Biochemist: What surface of the target does the binder cover?

Structural biologist: A patch of helix, strands and loops on a bacterial VRR-NUC domain-containing protein, where basic side chains mix with hydrophobic ones. All structures and binding effects here are model predictions, and experiments might show something different.

Biochemist: The target sequence is: MKPQGKKQKGSKAERQFAQLLVDTGLDQYAKRMPLSGAVKGLDTDIMTKLPLAIEVKAQETWKPLEYYKQADMANPNRGRLTTIVAMTKNREPFYIFLTADDFLTILDYAVQGGWPDG

The binder is a nanobody, numbered sequentially along its chain, and starts as: QVQLVESGGGLVQAGGSLRLSCAASERSDDIMIMGWFRQAPGKEREFVAAILWSSGRTDYADSVKGRFTISRDNNKNTISLQMNSLKPEDTAVYYCAALLLDDDPGGDFKFEHWGQGTQVTVSS

Here is the predicted structure of the unmutated complex.
Amino acid sequence: MKPQGKKQKGSKAERQFAQLLVDTGLDQYAKRMPLSGAVKGLDTDIMTKLPLAIEVKAQETWKPLEYYKQADMANPNRGRLTTIVAMTKNREPFYIFLTADDFLTILDYAVQGGWPDG
Amino acid sequence: QVQLVESGGGLVQAGGSLRLSCAASERSDDIMIMGWFRQAPGKEREFVAAILWSSGRTDYADSVKGRFTISRDNNKNTISLQMNSLKPEDTAVYYCAALLLDDDPGGDFKFEHWGQGTQVTVSS
């Protein structure tokens, strides 16, 4: 199957990011949305309770703006879900690409919640 | 464990309507998603519709878009499938399916729990 290598690399990264949400406790029920799954239209790459539309990219050359635009066009509910791109490559941690406005909105909530002093 | 019980199947003329219901057991289990699949004689089981519990977002197979509507009961662990403009090709056993929040954390999404099925027959 011609795209199988791409599928496996992408699916591994998707599982890794879902597991990261589980391990950090942000969404202990997060799951990868497989391409072969019946219900691909319900969510992006990650099925999550968090108000995020998550696109996962595991590529050696990063094109963050291009990825973001594609993810934002695919976001099923821009009024309620914040588009993010979770990017990784060989042995790197995940990096998150999102707009500054959305980042500052999230940061404001964190500050109201007591960050950094808790 | 969660038990899924379908109801509402039956015989209906082409062009008619039918409403299926599926109740999940009332235990403390938290639902992530519920949906409907169907299997016609001699065919593989196929996806029909699903609804995400937290947001109410829905998805439909192309063959039923515009004709079928999945909904959830806000006060119960129950989903319904309103089937309008029925065709003989919709004849199948319809299965309710569910995935719970604590099923396989971090794993691949797939439906883990299934009902016994209810027959829908659409006569020409």

The first candidate carries p.Phe109Tyr in CDR3. Is it expected to bind less well than the parent sequence?

Structural biologist: The starting binder has no reliable placement on the target, so Phe109 has no known partners. Yes, it is predicted to bind less well. The variant is unplaced too, leaving the cost of the added hydroxyl unexplained.

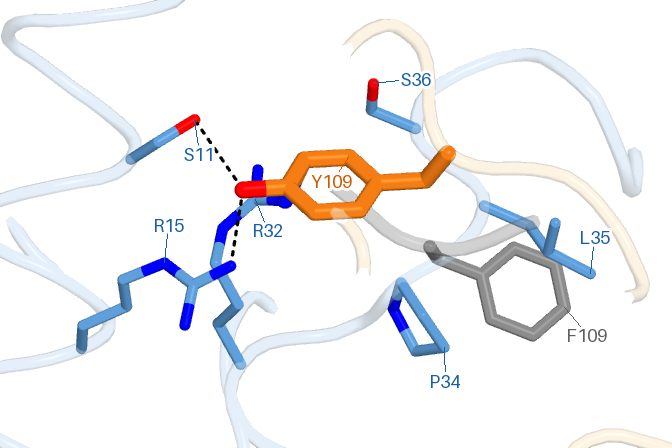
Here p.Phe109Tyr appears near target Arg15, Arg32 and Pro34, with the old binder laid onto the new pose, the old side chain gray, the new one orange and target residues blue. These views use one predicted model apiece and draw its polar contacts as dashes; a bond that most other predictions lack is treated as absent in the text.

Biochemist: Is p.Leu52Trp, in CDR2, expected to let the binder engage more strongly?

Structural biologist: Leu52 has no contacts we can trust yet. No, predicted binding is weaker. The larger ring brings no dependable pose, so the cause is unclear.

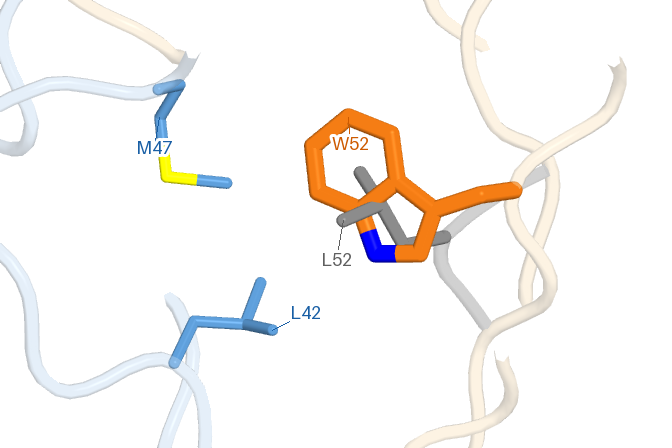
The p.Leu52Trp edit is shown with target Leu42 and Met47.

Biochemist: What is the consequence of p.Met32Ser in CDR1, where the old contacts are also unknown?

Structural biologist: None, as predicted binding stays about the same. The binder remains unplaced with the small polar side chain, and Met32 stays.

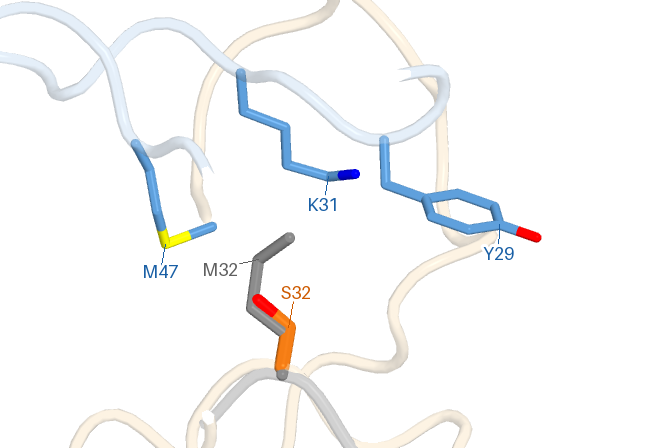
The p.Met32Ser edit is shown with target Tyr29, Lys31 and Met47.

Biochemist: How does p.Leu99Trp, in CDR3, change predicted affinity?

Structural biologist: Leu99's partners are uncertain at this stage. The edit probably lowers predicted affinity. Extra bulk may fit poorly here, but there is no credible pose to check that against.

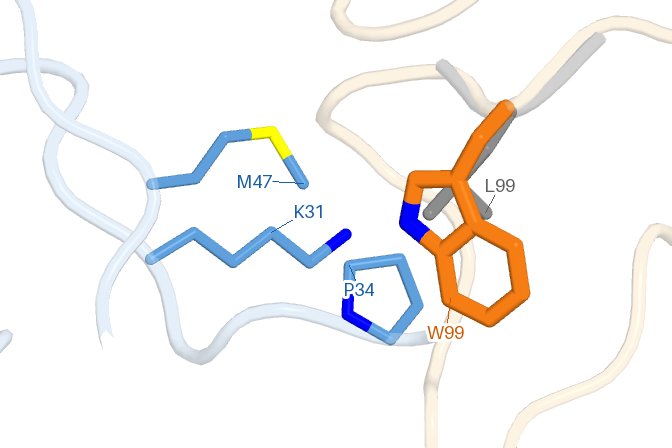
With the old binder laid onto the new pose, p.Leu99Trp appears beside target Lys31, Pro34 and Met47.

Biochemist: Does pairing p.Leu100Ser with p.Gly107Asp, both in CDR3, weaken or strengthen modelled binding?

Structural biologist: Neither original residue has an established contact. The pair weakens predicted binding, and the pose stays uncertain. I can't separate losing a hydrophobic side chain from putting a charge in place of a flexible glycine.

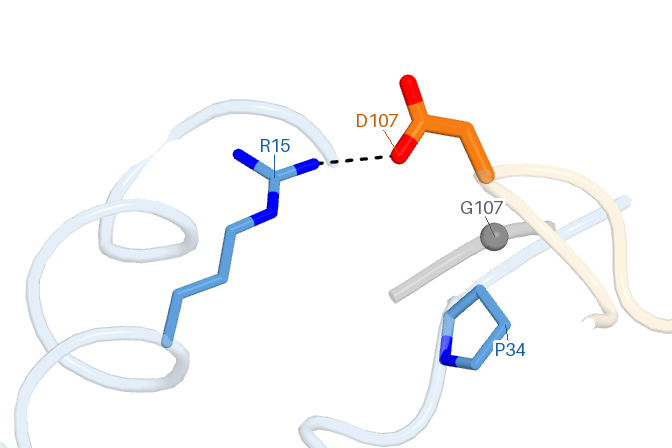
The p.Gly107Asp edit appears with target Arg15 and Pro34, the old binder laid onto the new pose.

Biochemist: Is the candidate with p.Ile33Met in CDR1 and p.Gly106Asp in CDR3 predicted to bind less well?

Structural biologist: What Ile33 and Gly106 touch is unresolved. Yes, the computed binding is poorer. No trustworthy interface emerges, and either edit could be responsible.

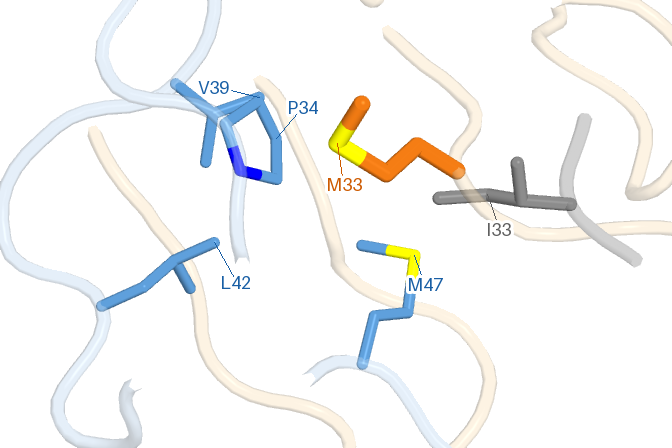
The p.Ile33Met edit is drawn with target Pro34, Val39, Leu42 and Met47.

Biochemist: Will p.Asp104Ala with p.Phe109Ile give stronger predicted engagement?

Structural biologist: Both CDR3 residues lack assignable partners so far. No, weaker engagement is expected. A charge and an aromatic ring go together, and without a settled pose I can't apportion the loss.

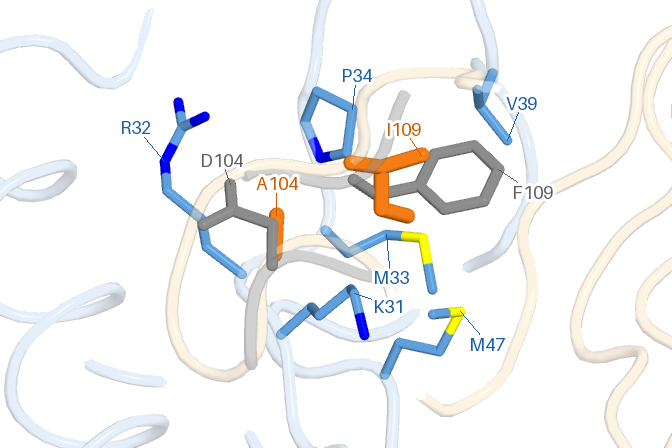
The edits p.Asp104Ala and p.Phe109Ile are drawn with target Lys31, Arg32, Met33 and Met47.

Biochemist: Give me a verdict on p.Gly106Arg, with that glycine's contacts still undefined.

Structural biologist: Decline, in predicted binding. This candidate isn't reliably placed either. Since the candidate with aspartate here also slips, the loop may need glycine's backbone freedom more than either charge.

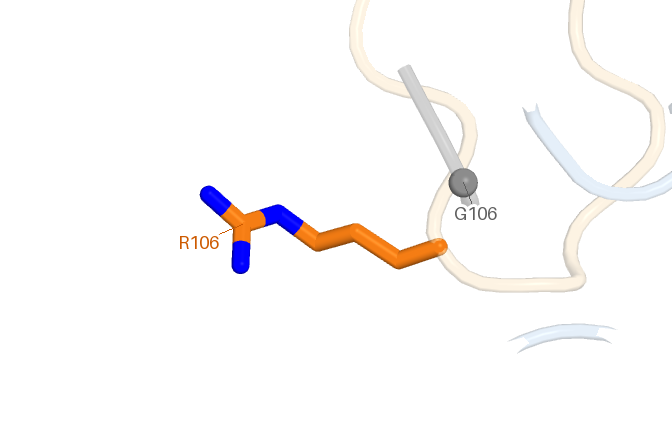
The p.Gly106Arg edit is shown with the old binder laid onto the new pose and no target residue near enough to draw.

Biochemist: How does p.Ser55Gly, in CDR2, affect computed affinity?

Structural biologist: Ser55 has no known partner. The edit probably raises predicted affinity, and this candidate becomes the parent sequence. The binder now has a pose we can read, yet Gly55 makes no consistent contact with the target. The benefit may be indirect, perhaps because glycine lets CDR2 turn more easily.

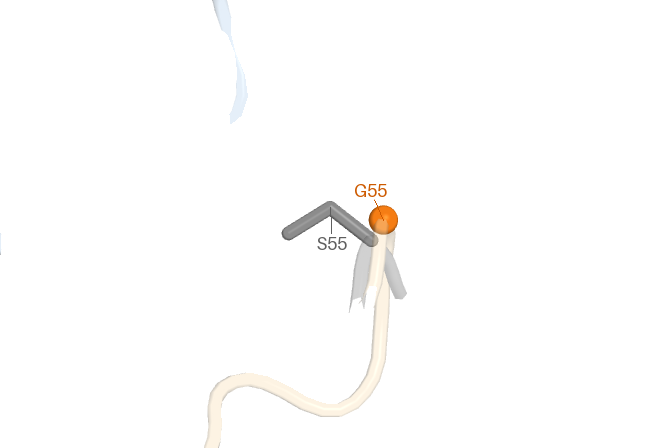
The p.Ser55Gly edit is shown with the old binder laid onto the new pose and no target residue within drawing range.

Biochemist: On this new parent sequence, is p.Leu52Trp expected to weaken or strengthen binding?

Structural biologist: Leu52 only grazes target Leu42 and Met47. The edit weakens predicted binding, and the pose becomes unreliable. There may be room near the target, but tryptophan apparently can't use it with the rest of the binder as it stands.

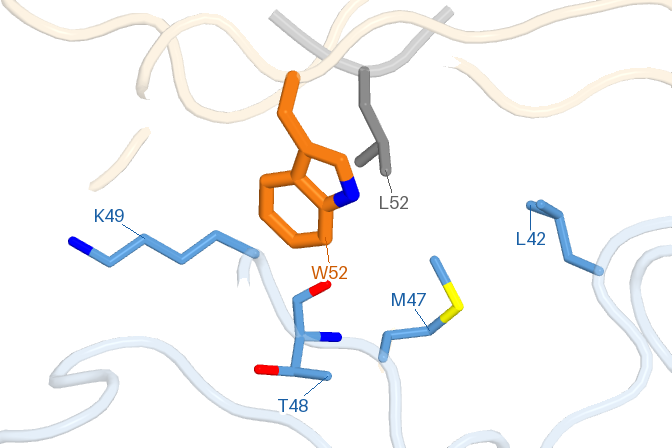
The p.Leu52Trp edit appears with target Leu42, Met47, Thr48 and Lys49.

Biochemist: Is the p.Gly107Ala candidate expected to bind less well than the parent sequence?

Structural biologist: Gly107 forms a backbone-to-backbone hydrogen bond with Arg32, on a target strand. Yes, it is predicted to bind far less well, and no dependable pose survives. Where main chains approach so closely, even a methyl group may crowd the fit or disfavor the required backbone angles. That would also fit the earlier candidate with aspartate here.

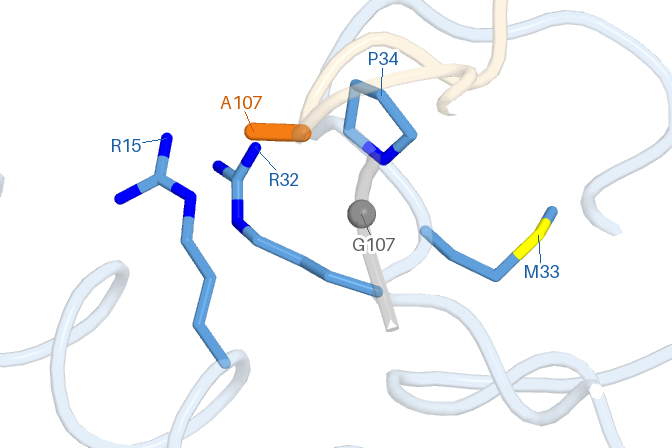
The p.Gly107Ala variant is laid onto the earlier design's pose beside target Arg15, Arg32, Met33 and Pro34.

Biochemist: Is p.Asp104Glu predicted to let the binder engage more strongly?

Structural biologist: Asp104 hydrogen-bonds through its backbone to target Lys31. No, predicted binding is much weaker, and the binder loses its defined position. The charge is unchanged, and a backbone contact doesn't directly explain the loss. I suspect the shorter aspartate helps hold the loop's shape.

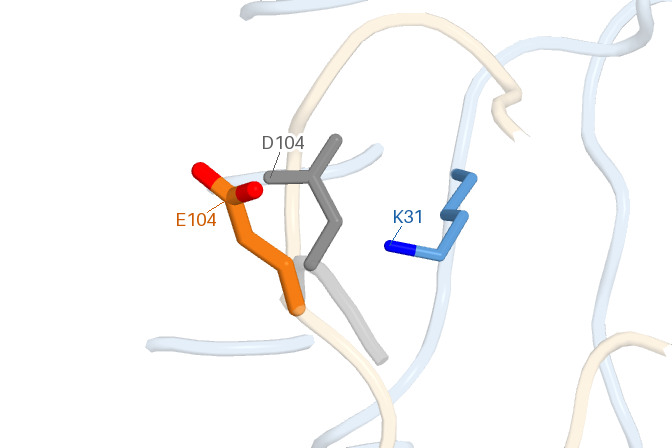
The p.Asp104Glu edit is shown with target Lys31.

Biochemist: How would you sum up p.Asp104Arg together with p.Gly106Gln?

Structural biologist: Asp104 has that bond to target Lys31, while Gly106 pairs its backbone with that of target Ala30. The prediction is a steep decline, with no credible pose. Arginine could be repelled by the lysine and glutamine could distort the loop, but this candidate can't distinguish the two.

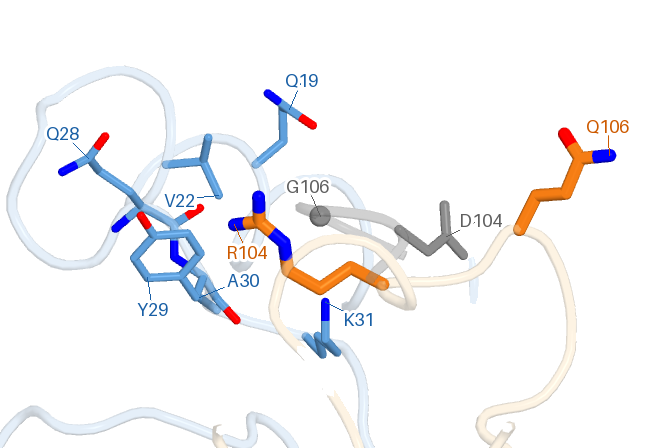
The variant with p.Asp104Arg and p.Gly106Gln is laid onto the earlier design's pose near target Val22, Tyr29, Ala30 and Lys31.

Biochemist: How does combining p.Leu52Trp with p.Leu99Ala change modelled affinity?

Structural biologist: Leu52 lightly brushes target Leu42 and Met47, and Leu99 rests against target Lys31. The pair probably raises predicted affinity by a large margin, and both edits enter the parent sequence. Trp52 lies against target Met47, Thr48 and Lys49 and hydrogen-bonds to the Thr48 backbone, while Ala99 has no persistent target contact.

The pose also shifts. In the binder's framework, Phe37 moves from target Ala38 to Val39, and Glu46 settles against target Lys40. The binder's Phe47 gives up packing with target Ala38 and Val39 and gains a backbone-to-backbone hydrogen bond with Lys40.

Biochemist: Why would tryptophan work now, when it fares worse alone?

Structural biologist: Shrinking the binder's residue 99 may permit a pose in which the indole can both pack and donate a hydrogen bond. The poorer result with a bulky residue at 99 fits that idea. But p.Leu99Ala never appears alone, so the credit belongs to the pair.

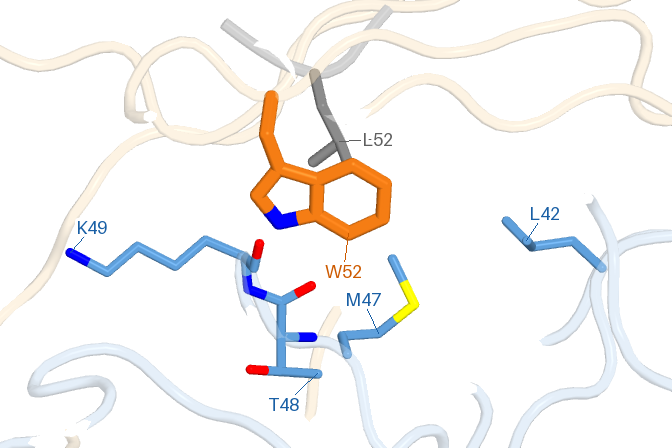
The p.Leu52Trp edit is drawn among target Leu42, Met47, Thr48 and Lys49.

Biochemist: Does p.Arg57Trp, in CDR2, weaken or strengthen computed binding?

Structural biologist: Arg57 hydrogen-bonds to the backbone of target Thr48, Leu50 and Leu52, and leans on target Leu81. The edit weakens predicted binding. Trp57 packs against target Arg80 instead, and those hydrogen bonds are gone. Arginine's guanidinium can serve several backbone carbonyls at once, which an indole probably can't replace.

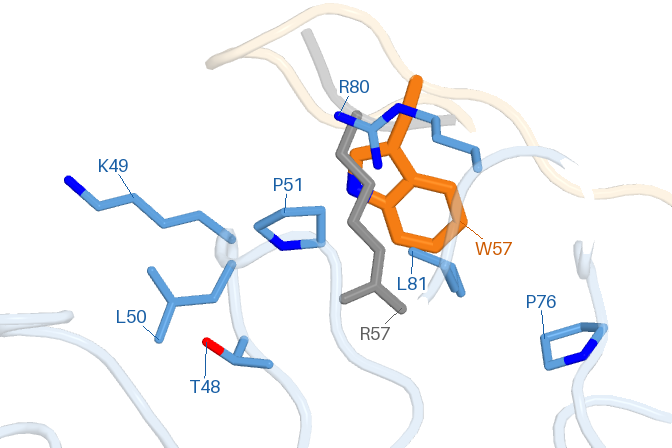
The p.Arg57Trp edit is shown with target Thr48, Leu50, Arg80 and Leu81.

Biochemist: Is the candidate with p.Ser54Lys in CDR2 and p.Asp108Trp in CDR3 predicted to bind less well?

Structural biologist: Ser54 just skims target Lys49. Asp108 forms salt bridges with target Arg15 and Arg32, and packs against Arg32 and Pro34. Yes, it is expected to bind less well. Lys54 still only skims Lys49, while Trp108 sits against target Ser11, Arg32, Met33 and Pro34 without the salt bridges.

Elsewhere, the binder's Phe47 and Asp59 gain packing with target Val39 and Leu42, respectively, and Gly106 gains a backbone hydrogen bond to target Arg32. However, the binder's Glu46 packing and Phe47 hydrogen bond with target Lys40 are lost. Removing an acid from beside the arginines is a plausible cause, though adding lysine near Lys49 could contribute. Neither edit is kept.

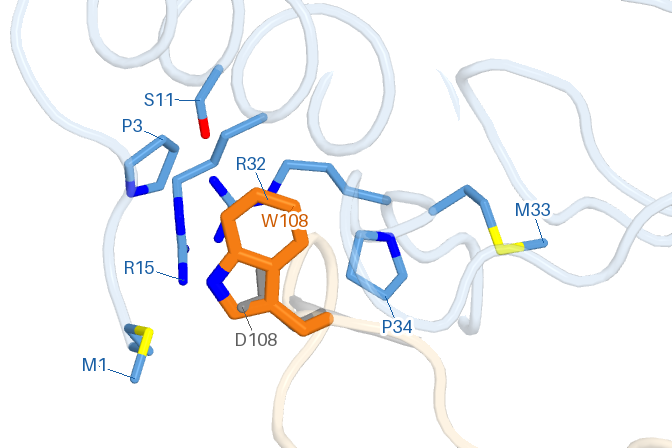
The p.Asp108Trp edit is drawn with target Ser11, Arg15, Arg32, Met33 and Pro34.

Biochemist: Which design is best overall?

Structural biologist: The one carrying p.Ser55Gly, p.Leu52Trp and p.Leu99Ala. It is predicted to bind far better than the start, with moderate confidence in its interface. Its sequence is: QVQLVESGGGLVQAGGSLRLSCAASERSDDIMIMGWFRQAPGKEREFVAAIWWSGGRTDYADSVKGRFTISRDNNKNTISLQMNSLKPEDTAVYYCAAALLDDDPGGDFKFEHWGQGTQVTVSS

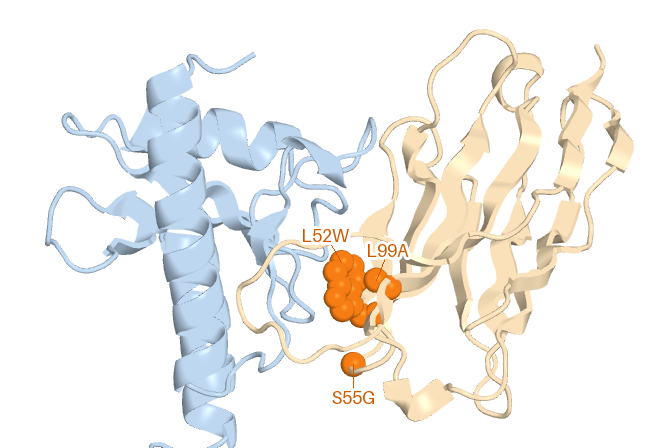
The whole final complex shows the target in pale blue, the binder in pale orange and the side chains that differ from the start as orange spheres.

Biochemist: So what does this target want from a binder?

Structural biologist: The predictions favor a CDR3 that runs closely along target Ala30 to Arg32, with backbone hydrogen bonds from Asp104, Gly106, Gly107 and Phe109. Acidic side chains meet the positive charges, Asp102 at target Lys31 and Asp108 at target Arg15 and Arg32. Hydrophobic ones complete the fit, with Leu101 on target Tyr29, Pro105 on target Val22, and Phe109 on target Lys31, Met33 and Met47.

In CDR2, they favor glycine at 55, arginine at 57 to bond with the target's backbone, and tryptophan at 52 when alanine is at 99. The binder's Thr58 to Tyr60 meet target Pro76 and Asn77, while framework Phe37, Glu44, Glu46 and Phe47 cover target Val39 to Leu42, though no edit probes these contacts directly.

The predictions argue against side chains at the binder's 106 and 107, replacing Asp104 or Phe109 even conservatively, and adding Trp52 while Leu99 remains. They also disfavor trading the polar contacts of Arg57, and probably Asp108, for aromatic bulk.